# Designing a minibinder for a Pseudomonadaceae NAD-binding protein

The target was an NAD-binding protein from Pseudomonadaceae, possibly a single domain of it, and the binder was an 86-residue miniprotein.

Target sequence: LLIRHHDVLARFLSRTGGVIQPPQAEEVEIAAQTARYRDHVIVCGAGELGLTVSEILRHAGVAHLLLEADAQKVEAARAAGAPVFHGDASRPDALLAAGLTHAHLVVLTCAHA

Starting binder: DNFYLREGDVSLEYDGERGRAVLTLDPRDARAEARFARRLRRAIERRGLRPSPPREIPERLKSALAAAAEADDDEAFERRIREILQ

The predicted pose of the binder on its target:
């Protein structure tokens, strides 16, 4: 049964209230470093759950990146070797910078914020 | 073809027009999140990690996480996650 009215990602992104905001500097860096990614996974959130998903993906050889807004979590994830970028995944521009249009899977681990 | 599946704290939506899936792991609180992550990590550690062909991993990840959210006990949870690692 098709459910055409549910767009989970659109609802997640609309949490910013639809306000147009200027590009952020970290989004430019994300776009530059992920420009060649295709059919990859974008993991939103680098807490315990996001890092565990990243570990599975790394073991399987699947290209992916994580977005995390909390700088302390970013540093911890980098120390663990995860491909994390500092960015607010609820911003459409952050997901677009991470290659959303070419991604195969988006994993949302931060539904509450 | 689009579809949407939900099992407890996990939902999966496939967007055929964009050719991507969205997997939501939405535990009700921080304690539930930590428990889910610990169960996942324990399953990985107990079974050991083995290489597998990467072309099907995103689909296997989607299915295993959705099934793991349904698991009634730790053994069922670990069995369902093991499918990703094979």

The site combined a target strand, running from Leu105 to Leu108, with a largely hydrophobic helix face bearing Leu49, Thr52 and Ile56, and an N-terminal stretch around Val8. The binder's third strand paired with the target strand, while its helices lay against the target helix.

All structures and effects on binding were computed, not measured. A script made each design by replacing residues in the parent, the best design up to that point.

## 1. R20K

Binder Arg20, on the third strand, lay against target Leu100 and His104. Once R20K was made, the predicted interaction was undermined, and the parent was kept. The variant could not be placed reliably on the target. Lysine preserves the charge, so arginine's reach or its flat, hydrogen-bonding guanidinium group may have been what mattered.

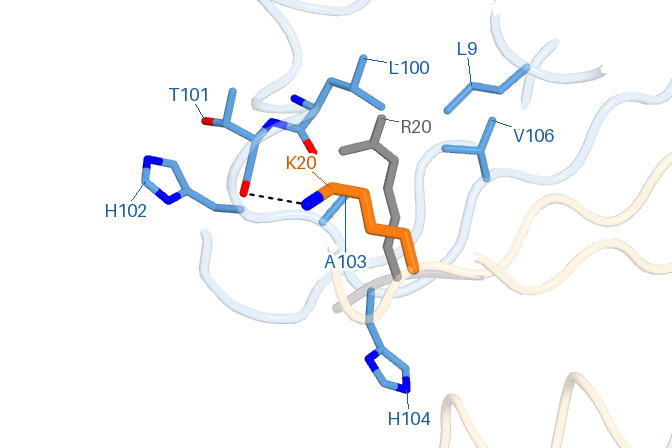
R20K near target Leu100 and His104, with the old side chain in gray, the new one in orange and target residues in blue. Each close-up shows one of several predicted models, with close polar atoms joined by dashes; the description keeps to bonds found in a majority of the models.

## 2. P53R and E59W

Binder Pro53, in a loop, had no stable target contact, and Glu59, on the second helix, only grazed target His104. Versus the parent, P53R with E59W was predicted to bind far better, and this design became the parent.

Neither new side chain made a lasting contact. Elsewhere, binder Glu13 moved away from the like-charged target Asp7, binder Tyr4 and Glu13 met target His5, and binder Ile44 reached target His59. The benefit was probably indirect and could not be assigned to either replacement.

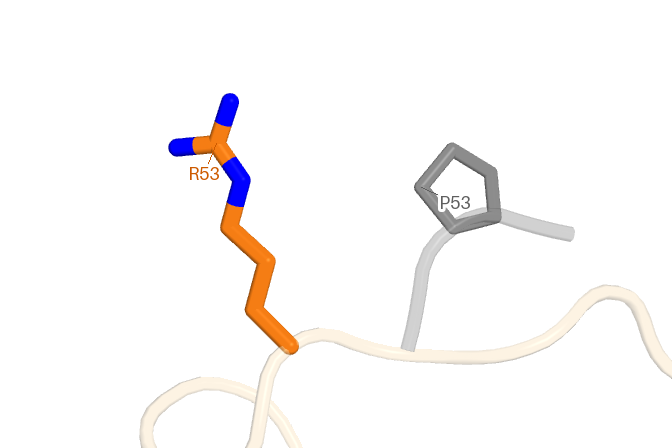
P53R, with the old binder laid onto the new pose and no target residue close enough to draw.

## 3. L61I

Binder Leu61, on the second helix, rested on target Ile56. Benchmarked against the parent, the L61I variant ranked lower for predicted binding and was dropped. Ile61 touched both Ile56 and Leu57 of the target, but binder Ile44 lost target His59. Isoleucine branches nearer the backbone than leucine, which may have disturbed how the helices sat.

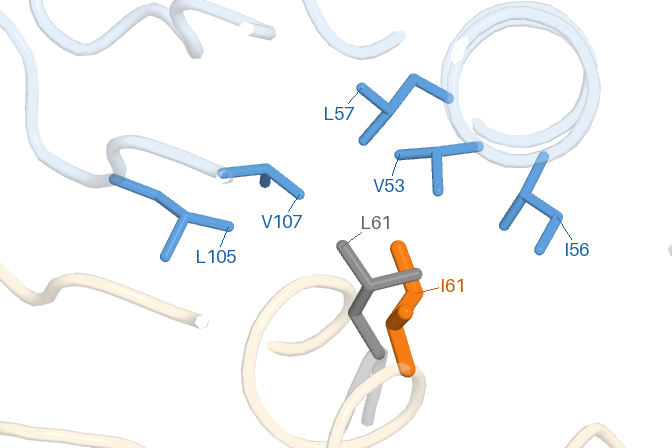
L61I beside target Val53, Ile56 and Leu57.

## 4. P54A

Binder Pro54, at the start of the second helix, brushed target His104. The P54A variant looked like a worse binder than the parent in the model and was set aside. Ala54 made the same faint contact, but binder Tyr4 and Glu13 left target His5, and Glu13 returned to the vicinity of target Asp7. Proline's ring restricts the backbone and may have helped position the binder.

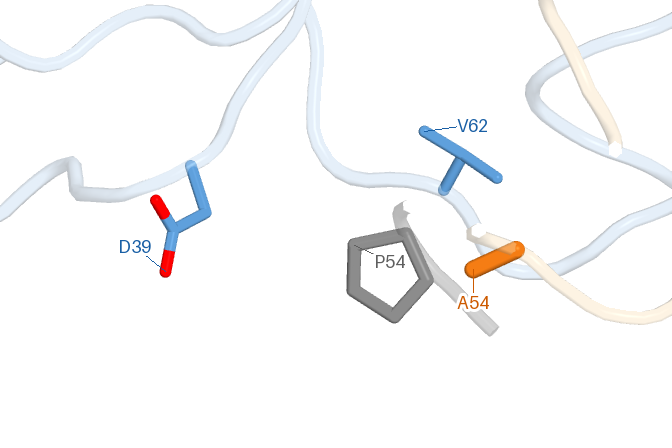
P54A near target Asp39 and Val62.

## 5. T24D

Binder Thr24, on the third strand, lightly touched target Val8 and Leu108. With T24D, computed affinity worsened sharply, so the parent stood. No dependable complex emerged. Aspartate suits strands less well than threonine and would have put a charge beside hydrophobic side chains, either of which could have upset the pairing.

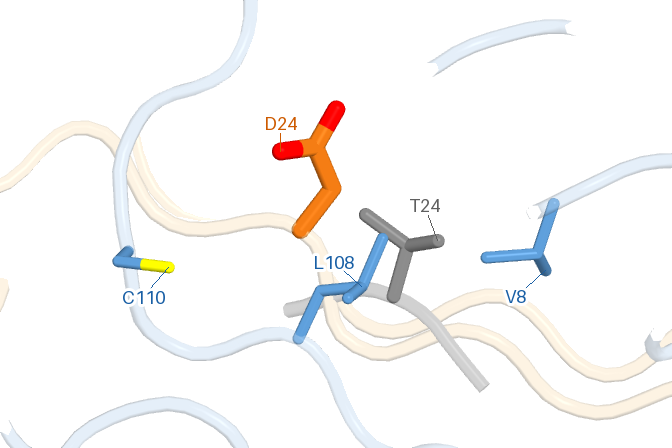
T24D near target Val8, Leu108 and Cys110.

## 6. L25Y

Binder Leu25 formed a backbone hydrogen bond with target Leu108 at the end of the paired strand. Once L25Y was made, the modelled interaction was severely undermined, and the replacement was discarded. The binder's position became uncertain. In the starting design this leucine had also nestled against target Leu49 and Val107, a space that may be ill suited to a large ring with a polar tip.

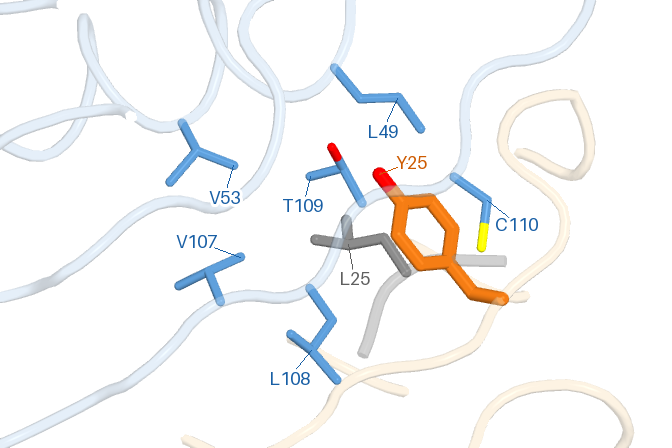
L25Y laid onto the parent's pose, near target Leu49, Val107 and Leu108.

## 7. P54G

Binder Pro54 had only a glancing contact with target His104. Versus the parent, P54G was predicted to bind worse and was not kept. Gly54 still grazed His104, and no other contact changed, so the contacts did not explain the result. As with alanine, lost backbone rigidity was a plausible cause.

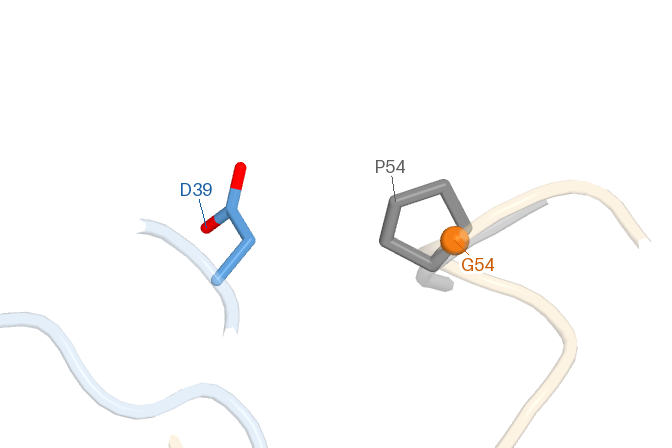
P54G near target Asp39.

## 8. L25Q

Binder Leu25 was hydrogen-bonded through its backbone to target Leu108. Benchmarked against the parent, the L25Q variant ranked far lower for predicted binding and was dropped. It had no trustworthy placement on the target. Glutamine is near leucine in size but polar, so together with tyrosine it suggested a need for a compact, fully nonpolar side chain.

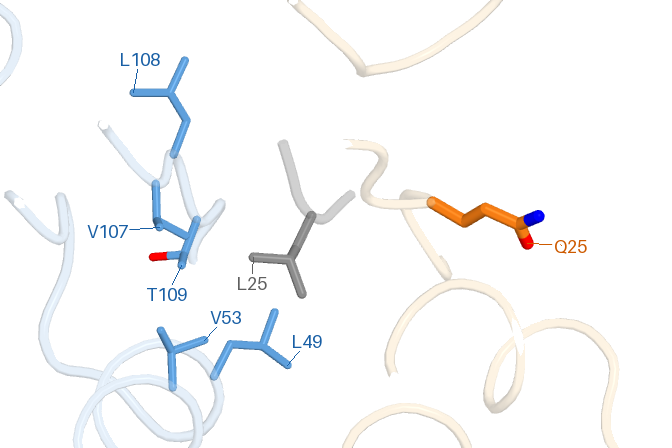
L25Q laid onto the parent's pose, near target Leu49, Val53 and Val107.

## 9. F36L

Binder Phe36, on the first helix, leaned on target Leu49. In the model, the F36L variant looked like a better binder than the parent, and it took over that role. Leu36 kept the contact, while binder Leu25 gained target Thr109 and binder Glu13 lost target His5. The smaller side chain may have let the helix and strand settle more comfortably while still covering a hydrophobic patch.

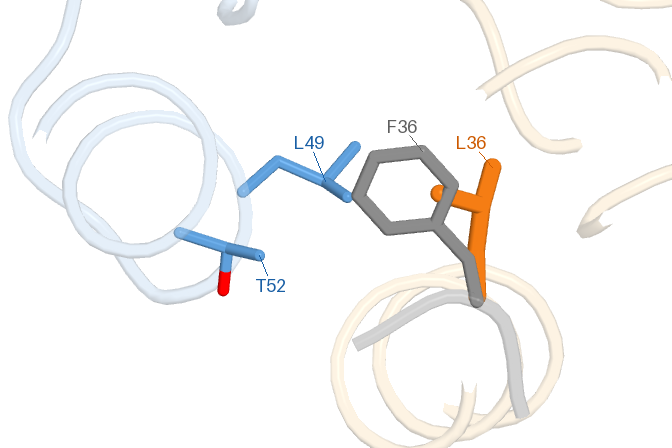
F36L beside target Leu49 and Thr52.

## 10. A21R and L49V

Binder Ala21 made backbone hydrogen bonds with target His104 and Val106, and the binder's own Leu49, in a loop, covered target Ile56, His59 and Ala60. With A21R and L49V, expected affinity fell steeply, and neither was kept.

Arg21 retained the backbone bonds and added a hydrogen bond to His104, whereas Val49 held no lasting contact. Binder Arg41 also switched its salt bridge from target Glu48 to Glu55. Valine's shorter reach was a likely cost, although neither replacement was tested alone.

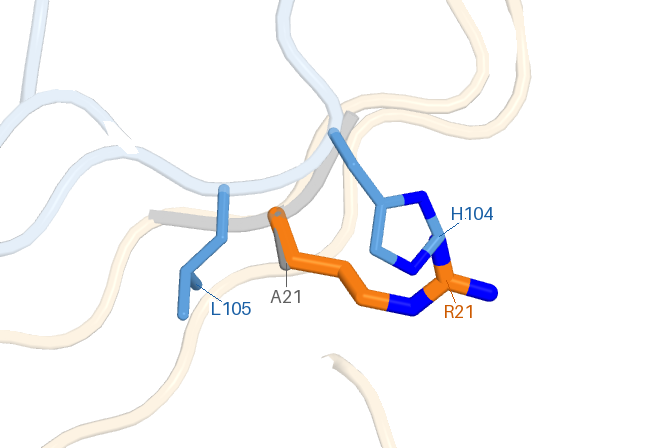
A21R beside target His104 and Leu105.

## 11. L61I

In the parent carrying F36L, binder Leu61 still sat against target Ile56. Once L61I was made, the predicted interaction was undermined, and the parent was retained. This time Ile61 traded target Ile56 for Leu57, and binder Leu49 lost target Ala60. The same outcome in two backgrounds suggested that leucine's shape mattered as well as its hydrophobicity.

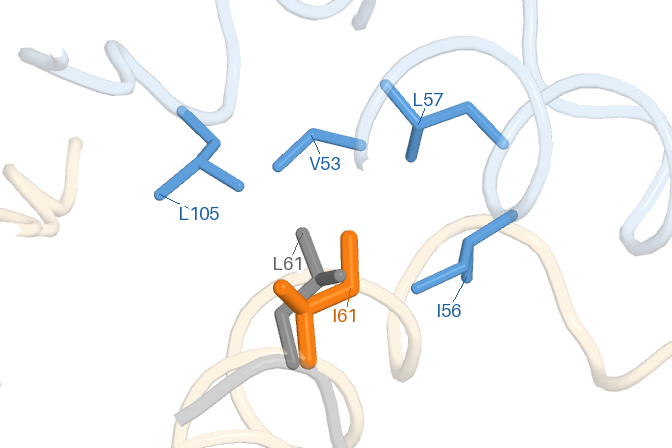
L61I near target Ile56, Leu57 and Leu105.

## 12. R20E and E33I

Binder Arg20 lay against target Leu100 and His104 and hydrogen-bonded to the Leu100 backbone. Binder Glu33, on the first helix, touched target Leu49. Versus the parent, R20E with E33I was predicted to bind far worse, and both were discarded.

The model found no convincing arrangement for the complex. Glutamate cannot donate arginine's hydrogen bond, and even lysine had fared poorly here, so R20E was the likelier cause. The effect of E33I remained unknown.

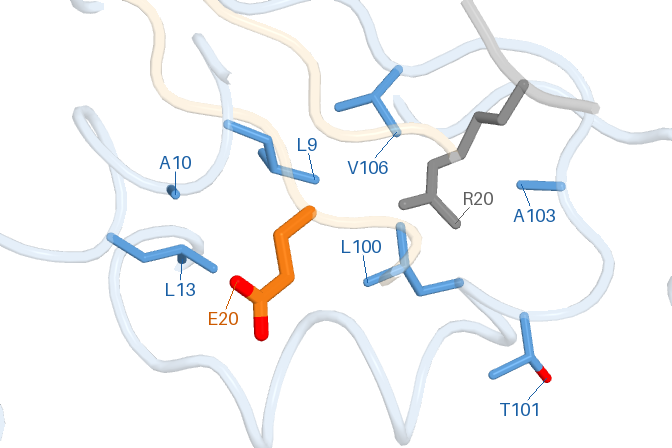
R20E laid onto the parent's pose, near target Leu100, Thr101 and Ala103.

## 13. E33T

Binder Glu33 rested against target Leu49, next to the acidic target Glu48. Benchmarked against the parent, the E33T variant ranked far higher for predicted binding and became the new parent.

Thr33 touched both Glu48 and Leu49. Binder Ala37 gained target Thr52 and binder Leu65 gained target Val53, although binder Arg41 lost a hydrogen bond to Thr52. A short, neutral side chain probably removed repulsion from Glu48 and let the helices pack more closely.

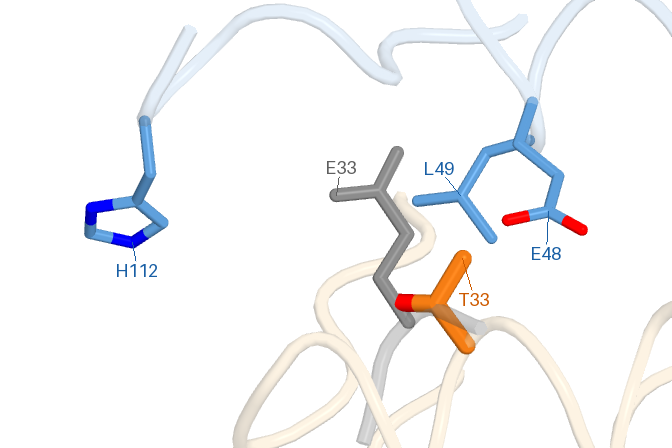
E33T beside target Glu48, Leu49 and His112.

## 14. L5V and R50M

Binder Leu5, on the first strand, had no consistent target contact, and Arg50, in a loop, skimmed target Ala60. The variant with L5V and R50M looked like a worse binder than the parent in the model and was set aside.

Both positions kept their marginal roles. However, the backbone hydrogen bonds from binder Ser52 to target Ala60 and from binder Pro54 to target His104 disappeared, and binder Leu61 left target Val53. Either replacement might have shifted the loop and second helix indirectly.

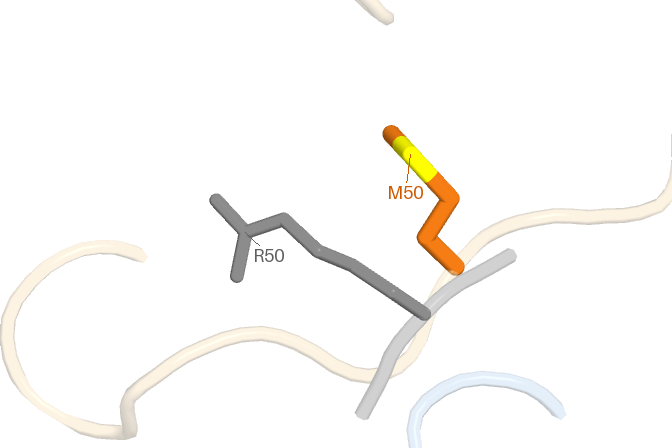
R50M, with no target residue close enough to draw.

## 15. V22I

Binder Val22, on the third strand, fitted among target Val8, Leu9 and Leu108. With V22I, computed affinity worsened greatly, so the parent stood. Ile22 exchanged target Val8 for Val106, while binder Thr33, Ala37 and Leu49 each lost a contact with the target helix. One extra carbon in a snug pocket may have been enough to tilt the binder.

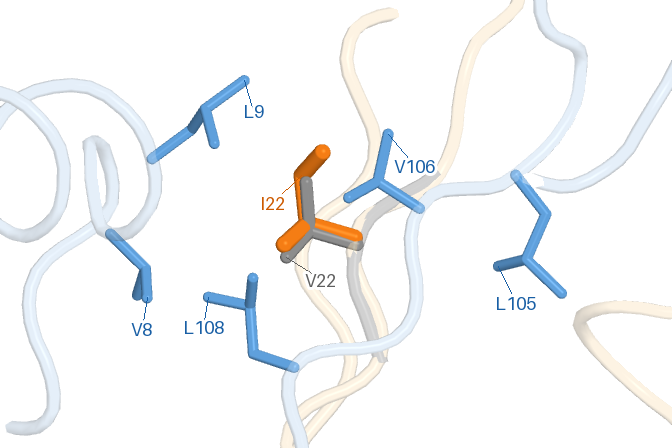
V22I among target Val8, Leu9, Val106 and Leu108.

## 16. E13D

Binder Glu13, on the second strand, touched target Asp7 and Val8 and hydrogen-bonded to the Val8 backbone, despite sharing Asp7's charge. Once E13D was made, the modelled interaction was heavily undermined, and the replacement was dropped.

Asp13 kept only its packing against Val8, and binder Thr33, Ala37 and Leu49 again lost contacts. Aspartate was probably too short to make the hydrogen bond, which seemed to outweigh any relief from charge repulsion.

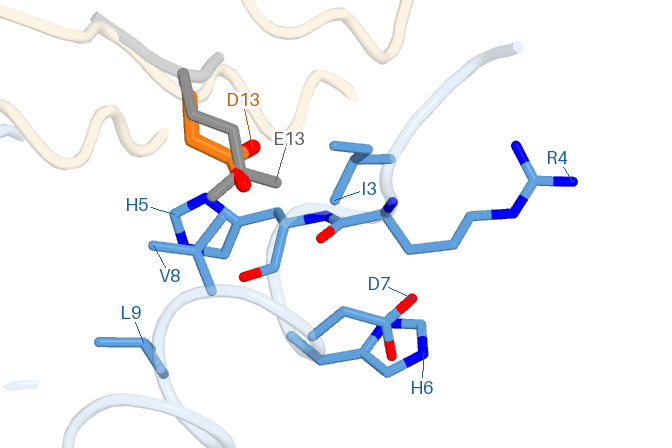
E13D near target His6, Asp7 and Val8.

## 17. S52Q and P58F

Binder Ser52, in a loop, shared a backbone hydrogen bond with target Ala60, and Pro58, on the second helix, pressed against target His104 and Leu105. Versus the parent, S52Q with P58F was predicted to bind far worse, and neither was carried forward.

Gln52 made no stable contact, Phe58 only brushed His104, and binder Thr33 and Ala37 lost contacts with the target helix. The larger side chains may have displaced this segment, but their effects could not be separated.

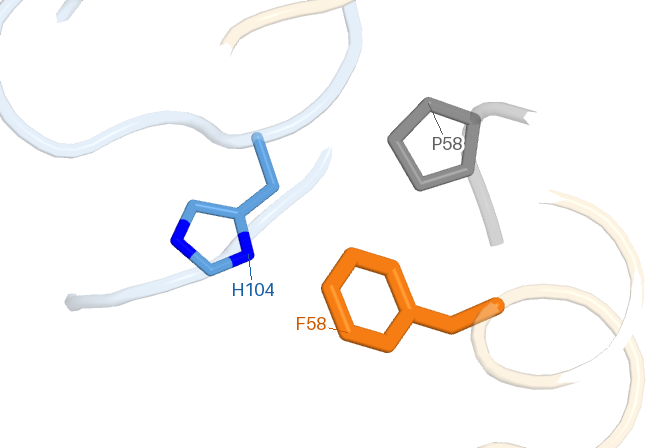
P58F near target His104, with the old binder laid onto the new pose.

## 18. A43E and I57L

Binder Ala43, on the first helix, had no lasting target contact, while Ile57, on the second, rested on target Val62. Benchmarked against the parent, the variant with A43E and I57L ranked far lower for predicted binding and was discarded. No reliable complex was obtained. Leucine may have fitted Val62 poorly, or the new charge may have disturbed the binder itself.

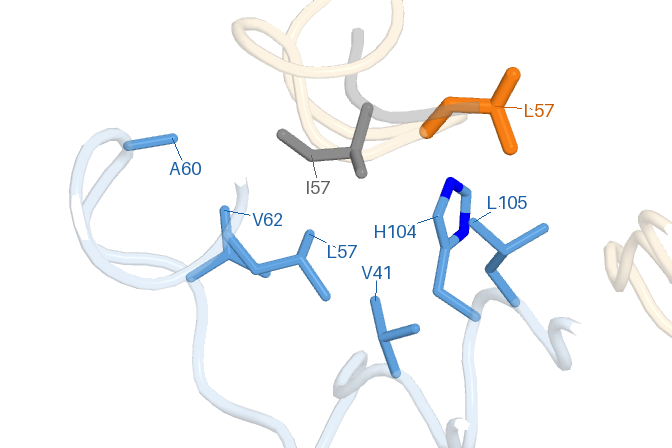
I57L near target Leu57, Val62 and Leu105.

## 19. V22S

Binder Val22 filled the space between target Val8, Leu9 and Leu108. The V22S variant looked like a far worse binder than the parent in the model and was not kept. Ser22 merely grazed target Leu105 and Val106, the binder shifted, and binder Glu13 lost its hold on target Asp7 and Val8. Serine was probably too small and polar for a pocket that isoleucine had seemed to overfill.

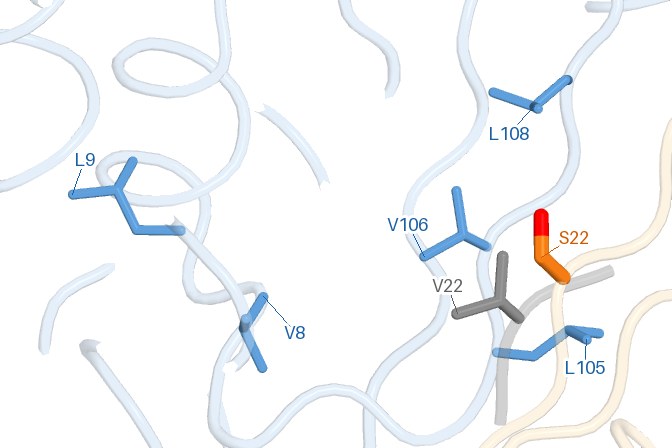
V22S near target Val8, Leu9 and Leu108.

## The best design

Design 13 was the best overall, carrying P53R, E59W, F36L and E33T. It was predicted to bind far better than the starting design, and its interface was modelled with confidence.

Final binder: DNFYLREGDVSLEYDGERGRAVLTLDPRDARATARLARRLRRAIERRGLRPSRPREIPWRLKSALAAAAEADDDEAFERRIREILQ

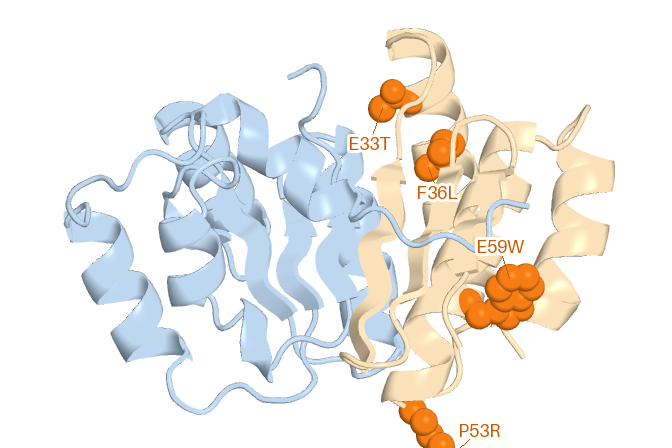
The whole final complex, with the target in pale blue, the binder in pale orange and side chains that differ from the start as orange spheres.

## What the target wanted from a binder

The predictions favored an intact strand pairing, with binder Ala21, Leu23 and Leu25 bonded to the backbone of target His104, Val106 and Leu108. Along this binder strand they preferred arginine at 20, valine at 22, threonine over aspartate at 24 and leucine at 25. Binder position 13 did best with glutamate, long enough to reach the target Val8 backbone.

Against the target helix, they favored a small, neutral threonine at binder position 33, leucine over phenylalanine at 36 and leucine over isoleucine at 61. Binder Leu40, Ile44 and Leu49 covered target Ile56, and binder Arg41 paired with target Glu48. Proline was preferred at binder position 54, while Arg53 and Trp59 were supported only as a pair.

The predictions argued against polar or oversized side chains at binder positions 22 and 25, an acid at 33, and a more flexible backbone at 54. They also warned against assuming that conservative replacements were safe, since R20K, E13D, V22I and L61I all lowered predicted binding.